The target is Activating signal cointegrator 1.

Target sequence: MADGGWCLSMHQPWATLLVRGIKRVEGRTWYSSHRGRLWIAAAAKQPSPQEIAEVEAMYRHIYKKDPRFPKDYPTGCLLGCVNMTDCLSQEQFREQFPNTCEESASPFVFICTNAQEMLVKFPMKGKHKISYIDKFLLSLAGPTISCLVRMSKG

Starting minibinder: DEDAKYEELASFKIDDIDEIEEIIEIPRSMIKQLRRLLEENADDDSASARALKREIKKMLKVILRLLAHFEKKLKKEKAEEAQ

Backbone model:
Amino acid sequence: MADGGWCLSMHQPWATLLVRGIKRVEGRTWYSSHRGRLWIAAAAKQPSPQEIAEVEAMYRHIYKKDPRFPKDYPTGCLLGCVNMTDCLSQEQFREQFPNTCEESASPFVFICTNAQEMLVKFPMKGKHKISYIDKFLLSLAGPTISCLVRMSKG
Amino acid sequence: DEDAKYEELASFKIDDIDEIEEIIEIPRSMIKQLRRLLEENADDDSASARALKREIKKMLKVILRLLAHFEKKLKKEKAEEAQ
Repeated sequence: MADGGWCLSMHQPWATLLVRGIKRVEGRTWYSSHRGRLWIAAAAKQPSPQEIAEVEAMYRHIYKKDPRFPKDYPTGCLLGCVNMTDCLSQEQFREQFPNTCEESASPFVFICTNAQEMLVKFPMKGKHKISYIDKFLLSLAGPTISCLVRMSKG
Repeated sequence: DEDAKYEELASFKIDDIDEIEEIIEIPRSMIKQLRRLLEENADDDSASARALKREIKKMLKVILRLLAHFEKKLKKEKAEEAQ
């Protein structure tokens, strides 16, 4: 049976920050054995301007400068993907990443690399935890990822 | 290459009316977003903006064909159901 891809639904503004590589880890109360490519979808809930400002202020503090934040935080859509290299307990996270562990206090922490944002976002309903994306959607998503890579060089 | 990408996407067996109606919203949304990006960059002649516009036009060629494919398929399936 052809598999699609594994996808995680996240609330904004966290979802876009992750696919932009500003956010580098995702905290959850549950462990996941998933490794490799993880597609990121934004849940339908609209963040308030205050919620956005608070989260952006946190990342300015972490980086001690102003990263280039996104201009918008779309909801209810597939956003892009990351590479999930590990799922660490909070204890393991603090041991392995002592200089960056303030980013999450969750019991389990997904370590994410190689963030890639899609040029255009696909409407998509969120699901619980990590779920599948079908092969058709993935085939359609590929071109929008490669265009983003070219833009990031400019 | 756009032809090859279109053929790949069109080869998926999506024949159920409800399934087609669900997925067809994706190419519709993509076209709107891609056209908006072209408009936002219409007056930007930088090398990066020109490269972006070229890639958007390539994607639009594929997605417009794909939308036409699914619209035709949906019309056919609805006509057959009505008989």

All structures and binding effects here are computed estimates that await experimental testing.

## Mutant 1: I23W+Q33M

Both edits lie in binder helix 2, where Ile23 touches target Phe136, and Gln33 touches target Val120 and hydrogen-bonds to the Lys121 backbone. For binding to the target, the pair is predicted to be very harmful. No reliable bound arrangement emerges, so neither the added bulk nor the removed amide can be singled out. The starting design remains the parent sequence, which changes only when a mutant improves on it.

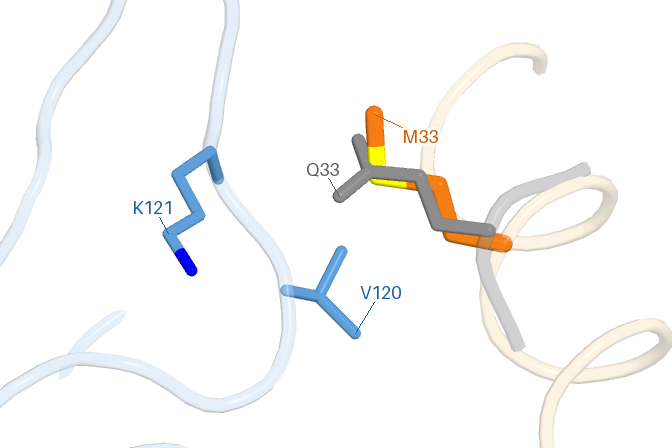
Q33M beside target Val120 and Lys121, with the old side chain gray, the new one orange and target residues blue. Throughout, dashed lines are the polar contacts of just the one model drawn; the discussion ignores those that don't recur across predictions.

## Mutant 2: L34V+L37F

Leu34 and Leu37, in binder helix 2, rest on target Val120 and Leu119 respectively. In modelled binding, the edits make the binder inferior to the parent sequence. Phe37 keeps its partner, but Val34 only grazes the target, and binder Leu52 and Met59 lose target Leu119 and Cys147. Either edit could be unsettling the packing.

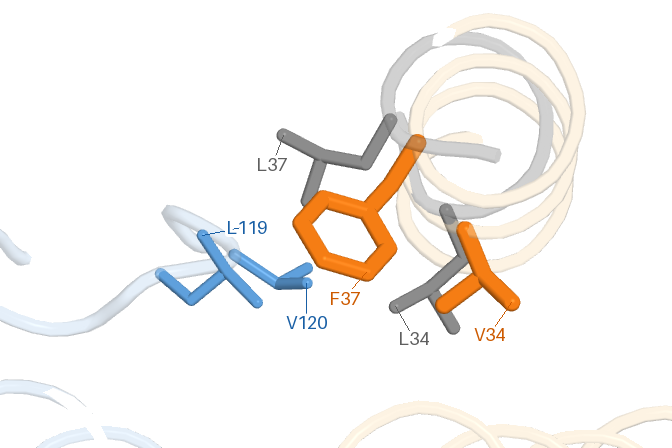
L34V+L37F with target Leu119 and Val120.

## Mutant 3: S48A

Ser48, in binder helix 3, has no lasting target contact. The S48A mutant is expected to bind about as well as the parent sequence. Alanine makes no lasting contact either, which probably explains the indifference.

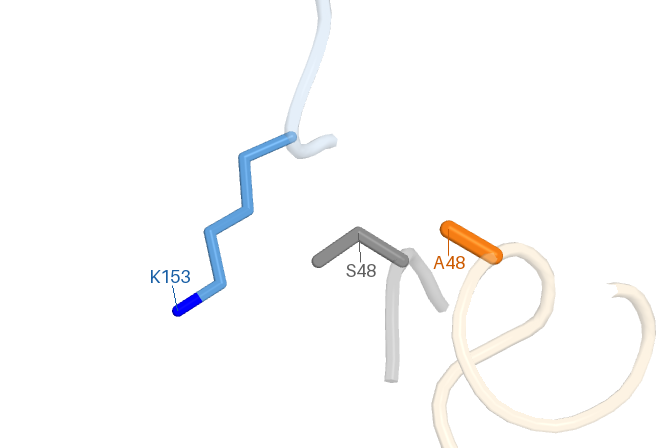
S48A with target Lys153.

## Mutant 4: I26S

Ile26, in binder helix 2, lies against target Phe122 and Pro123. I26S is predicted to harm binding severely. The binder can no longer be placed with confidence, plausibly because a small polar serine cannot cover this hydrophobic surface.

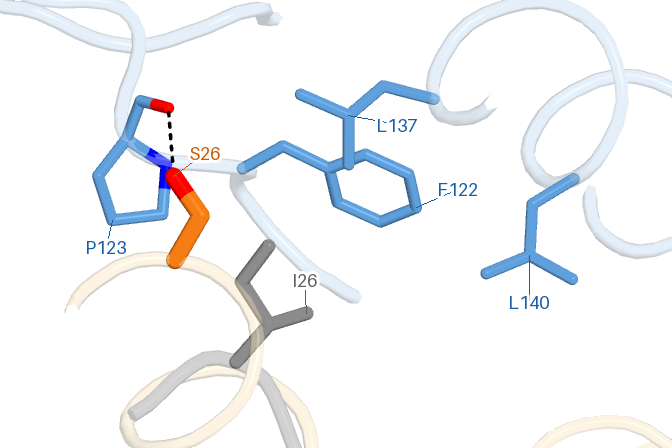
I26S among target Phe122, Pro123, Leu137 and Leu140.

## Mutant 5: M30W

Met30, in binder helix 2, nestles among target Val120, Phe122 and Leu140. In predicted binding, M30W leaves the design far inferior to the parent sequence. Its position on the target becomes uncertain. A rigid indole may not fit where flexible methionine does.

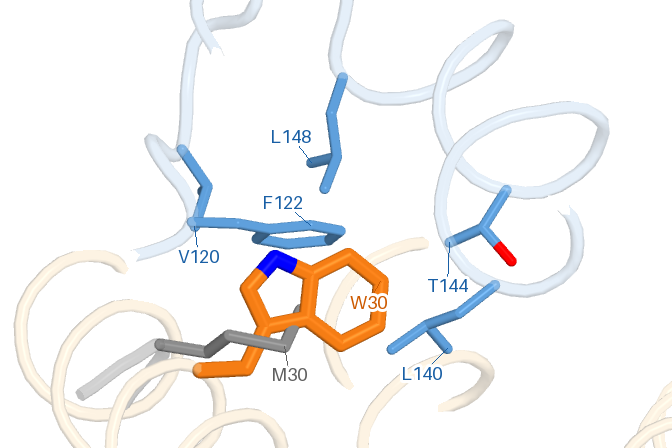
M30W among target Val120, Phe122, Leu140, Thr144 and Leu148.

## Mutant 6: L9H+E55D

Leu9, in binder helix 1, touches target Phe136, Ser139 and Leu140. Glu55, in binder helix 3, touches target Cys147 and forms a salt bridge with Arg150. The mutant is predicted to bind far less avidly than the parent sequence. It yields no dependable complex. Polar histidine among hydrophobic residues is one suspect, but the shorter aspartate could also contribute.

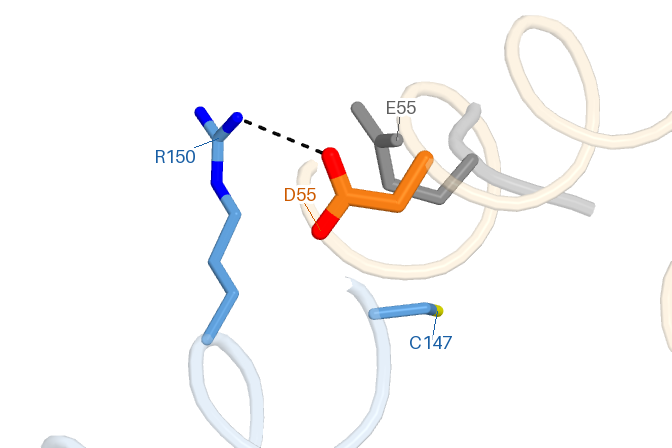
E55D with target Cys147 and Arg150.

## Mutant 7: I63V

Ile63, in binder helix 3, only brushes target Leu140. For binding to the target, I63V is predicted to be beneficial. Valine has no persistent target contact, so the contacts do not explain the gain. I63V enters the parent sequence.

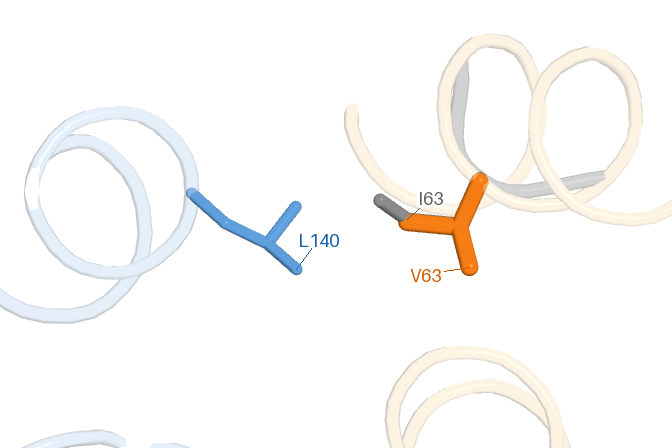
I63V with target Leu140.

## Mutant 8: M30Y

This edit replaces the binder methionine lying against target Val120, Phe122 and Leu140. M30Y is expected to make a much poorer binder than the parent sequence. Tyrosine keeps those partners and hydrogen-bonds to target Thr144, but binder Ile23 and Met59 lose target Phe136 and Thr144. Together with M30W, this suggests that large rings crowd the site.

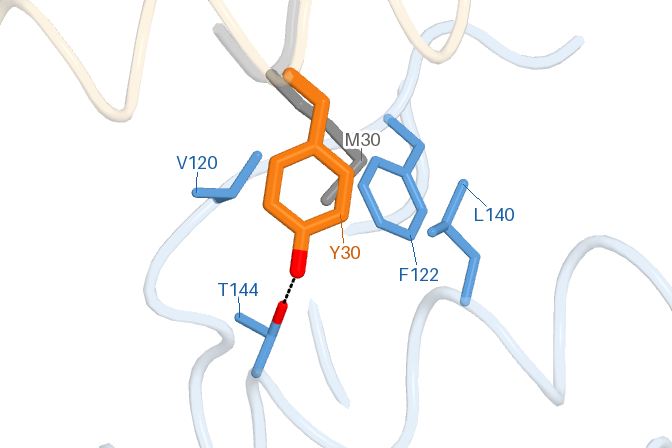
M30Y among target Val120, Phe122, Leu140 and Thr144.

## Mutant 9: F70W

Phe70, in binder helix 3, leans on target Phe136. The F70W mutant is predicted to bind less avidly than the parent sequence. Tryptophan hardly reaches that ring, binder Ile14 loses it, and contacts with target Ser139 and Pro143 also lapse. The larger side chain may shift the surrounding packing.

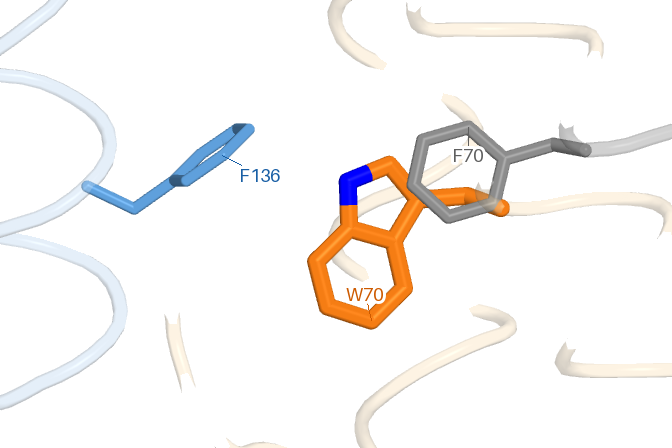
F70W with target Phe136.

## Mutant 10: K5Y

Lys5, in binder helix 1, hydrogen-bonds to target Ser139 and touches Pro143. K5Y is predicted to be inconsequential for binding. Tyrosine lies against target Leu140 and Pro143 and hydrogen-bonds to the Leu140 backbone. These contacts may be offset by losses at target Ser139, Leu119, Cys147 and Phe136.

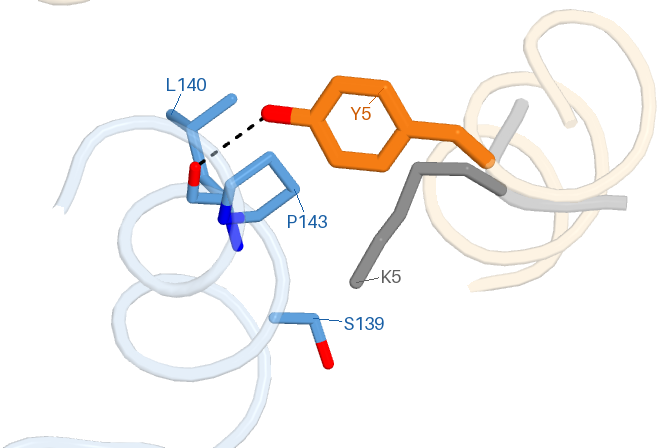
K5Y with target Ser139, Leu140 and Pro143.

## Mutant 11: L52F

Leu52, in binder helix 3, contacts target Leu119 and Met151. In terms of computed binding, L52F leaves the design on par with the parent sequence. Phenylalanine keeps both partners, suggesting room for either hydrophobic shape, although binder Met59 slips off target Pro143.

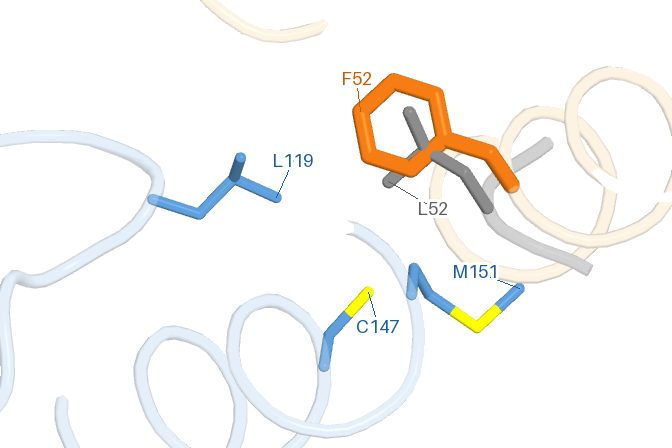
L52F with target Leu119, Cys147 and Met151.

## Mutant 12: E55N

In the current parent sequence, Glu55 of binder helix 3 touches target Cys147, without a steady salt bridge. The E55N mutant is predicted to bind more avidly. Asparagine keeps the contact and hydrogen-bonds to the Cys147 backbone. Binder Met59 trades target Thr144 for Leu148, binder Ile26 leaves target Phe122, and binder Lys5 loses its bond to the target Ser139 side chain. The gain may come from the amide, which can donate a hydrogen bond where a carboxylate cannot. E55N is carried forward.

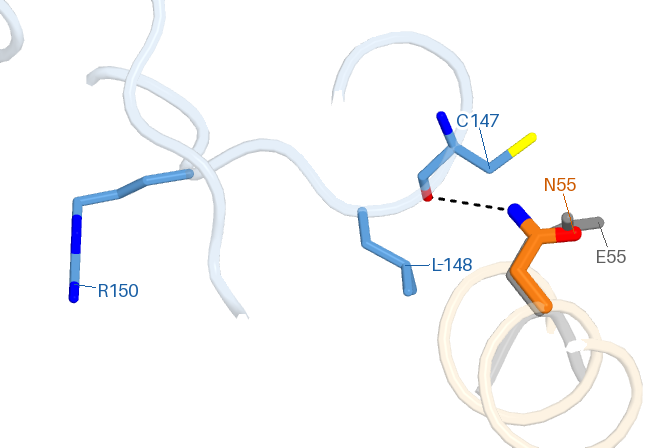
E55N with target Cys147, Leu148 and Arg150.

## Mutant 13: S48A+K58R

Neither Ser48 nor Lys58, both in binder helix 3, consistently touches the target. The pair is predicted to make little difference to binding. Binder Ile26 picks up target Phe136, but both new side chains stay off the interface, which probably accounts for the result.

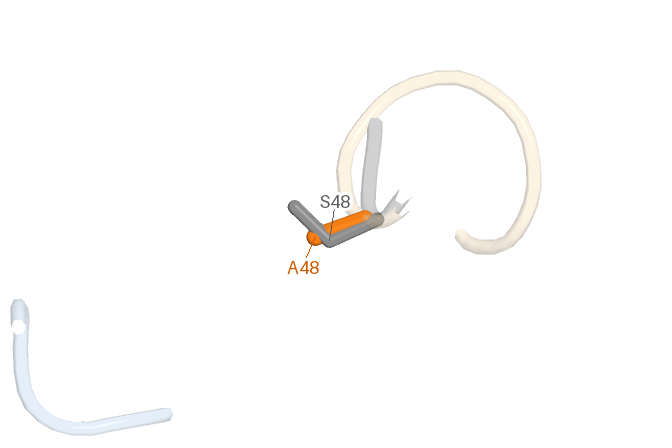
S48A, with no target residue near enough to show.

## Mutant 14: S29W

Ser29, in binder helix 2, sits against target Pro123. S29W is expected to make the binder far inferior to the parent sequence. Tryptophan keeps that contact and hydrogen-bonds to the target Lys121 backbone, but binder Gln33 and Asn55 lose their bonds to the target backbone. Its bulk may push these anchors out of position.

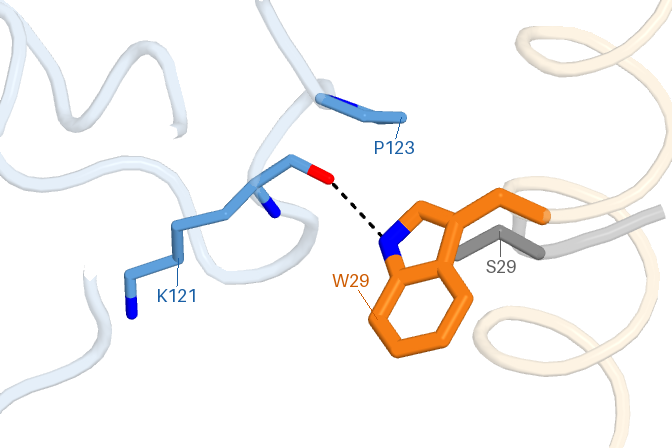
S29W with target Lys121 and Pro123.

## Mutant 15: P27L

Pro27, in binder helix 2, makes no sustained target contact. The P27L mutant is expected to bind less avidly than the parent sequence. Leucine reaches target Leu140, and contacts with target Ser139 and Phe122 return. However, binder Leu66 loses target Phe136, and binder Glu19 approaches target Asp134. Removing proline may reshape the helix and bring these like charges together.

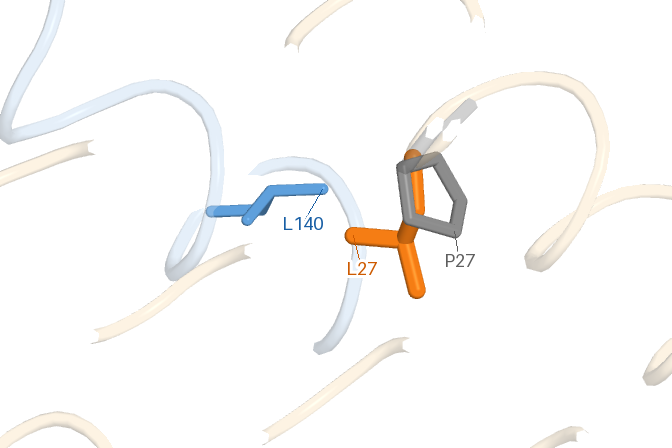
P27L with target Leu140.

## Mutant 16: K5M+V63A

Binder Lys5 now hydrogen-bonds to the target Ser139 backbone and touches Pro143, while binder Val63 has no stable target contact. For binding, the pair is predicted to be beneficial. Met5 lies on target Leu140 and Pro143, and Ala63 stays clear of the target. Binder Ile26 gains target Phe136, while binder Met30 and Met59 lose target Val120 and Pro143. Hydrophobic packing at position 5, less bulk at 63, or both could be responsible. Both edits are kept.

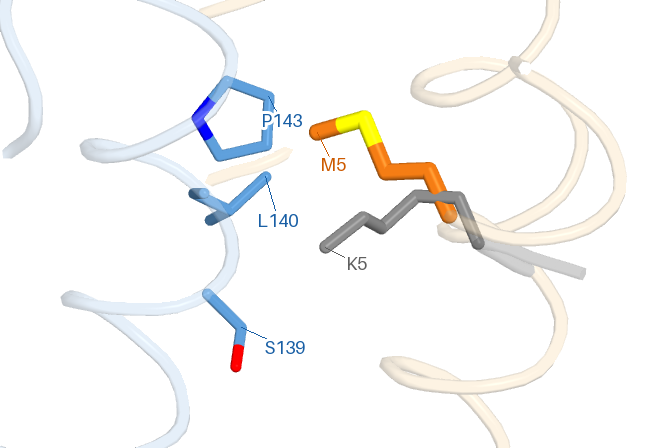
K5M with target Ser139, Leu140 and Pro143.

## Mutant 17: L9F

Leu9, in binder helix 1, sits among target Phe136, Ser139 and Leu140. In terms of modelled binding, L9F makes the design much worse than the parent sequence. Phenylalanine keeps the same partners, while binder Met5 loses target Leu140. That hardly explains so large a drop, though the ring may fit poorly.

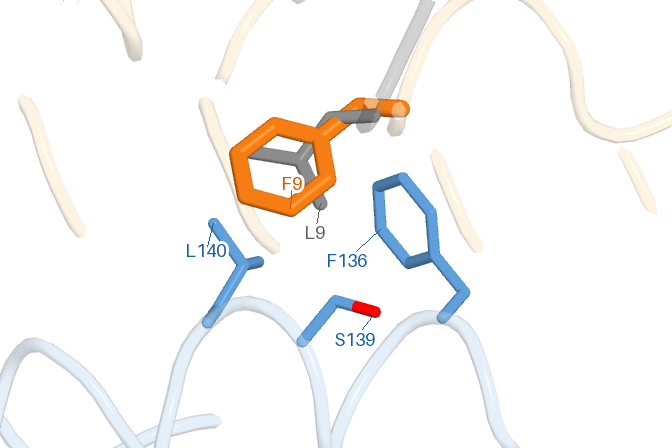
L9F among target Phe136, Ser139 and Leu140.

## What the predictions favor

The best design is mutant 16, which carries K5M+E55N+I63A relative to the start and is predicted to bind far better than the starting design.

Final sequence: DEDAMYEELASFKIDDIDEIEEIIEIPRSMIKQLRRLLEENADDDSASARALKRNIKKMLKVALRLLAHFEKKLKKEKAEEAQ

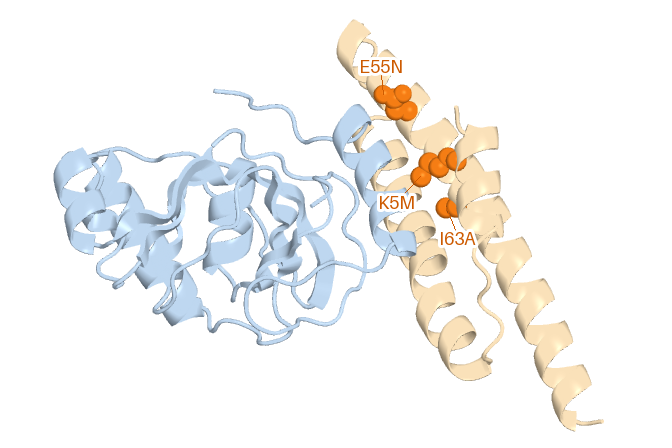
The final complex, with the target pale blue, the binder pale orange and side chains changed from the start as orange spheres.

The predictions favor closely fitted hydrophobic side chains. Binder Leu9, Phe12, Ile23, Ile26, Leu66 and Phe70 surround target Phe136, while binder Met5, Leu9 and Met30 cover target Leu140. Binder Leu34, Leu37 and Leu52 meet the target loop at Leu119 and Val120.

Polar residues appear most useful as hydrogen-bond anchors. The amides of binder Gln33 and Asn55 reach the target backbone at Lys121 and Cys147. Binder Glu8 also bonds to target Ser139, and binder Glu22 forms a salt bridge with target Lys125. Binder position 63 favors something smaller than isoleucine, while positions 48, 52 and 58 tolerate the changes tried.

The predictions disfavor aromatic rings at binder positions 9 and 30, tryptophan at 29 and 70, serine in place of Ile26, and leucine in place of Pro27. A new contact alone is a poor guide: M30Y and S29W each add a hydrogen bond, yet both lose existing contacts and are predicted to bind much more weakly.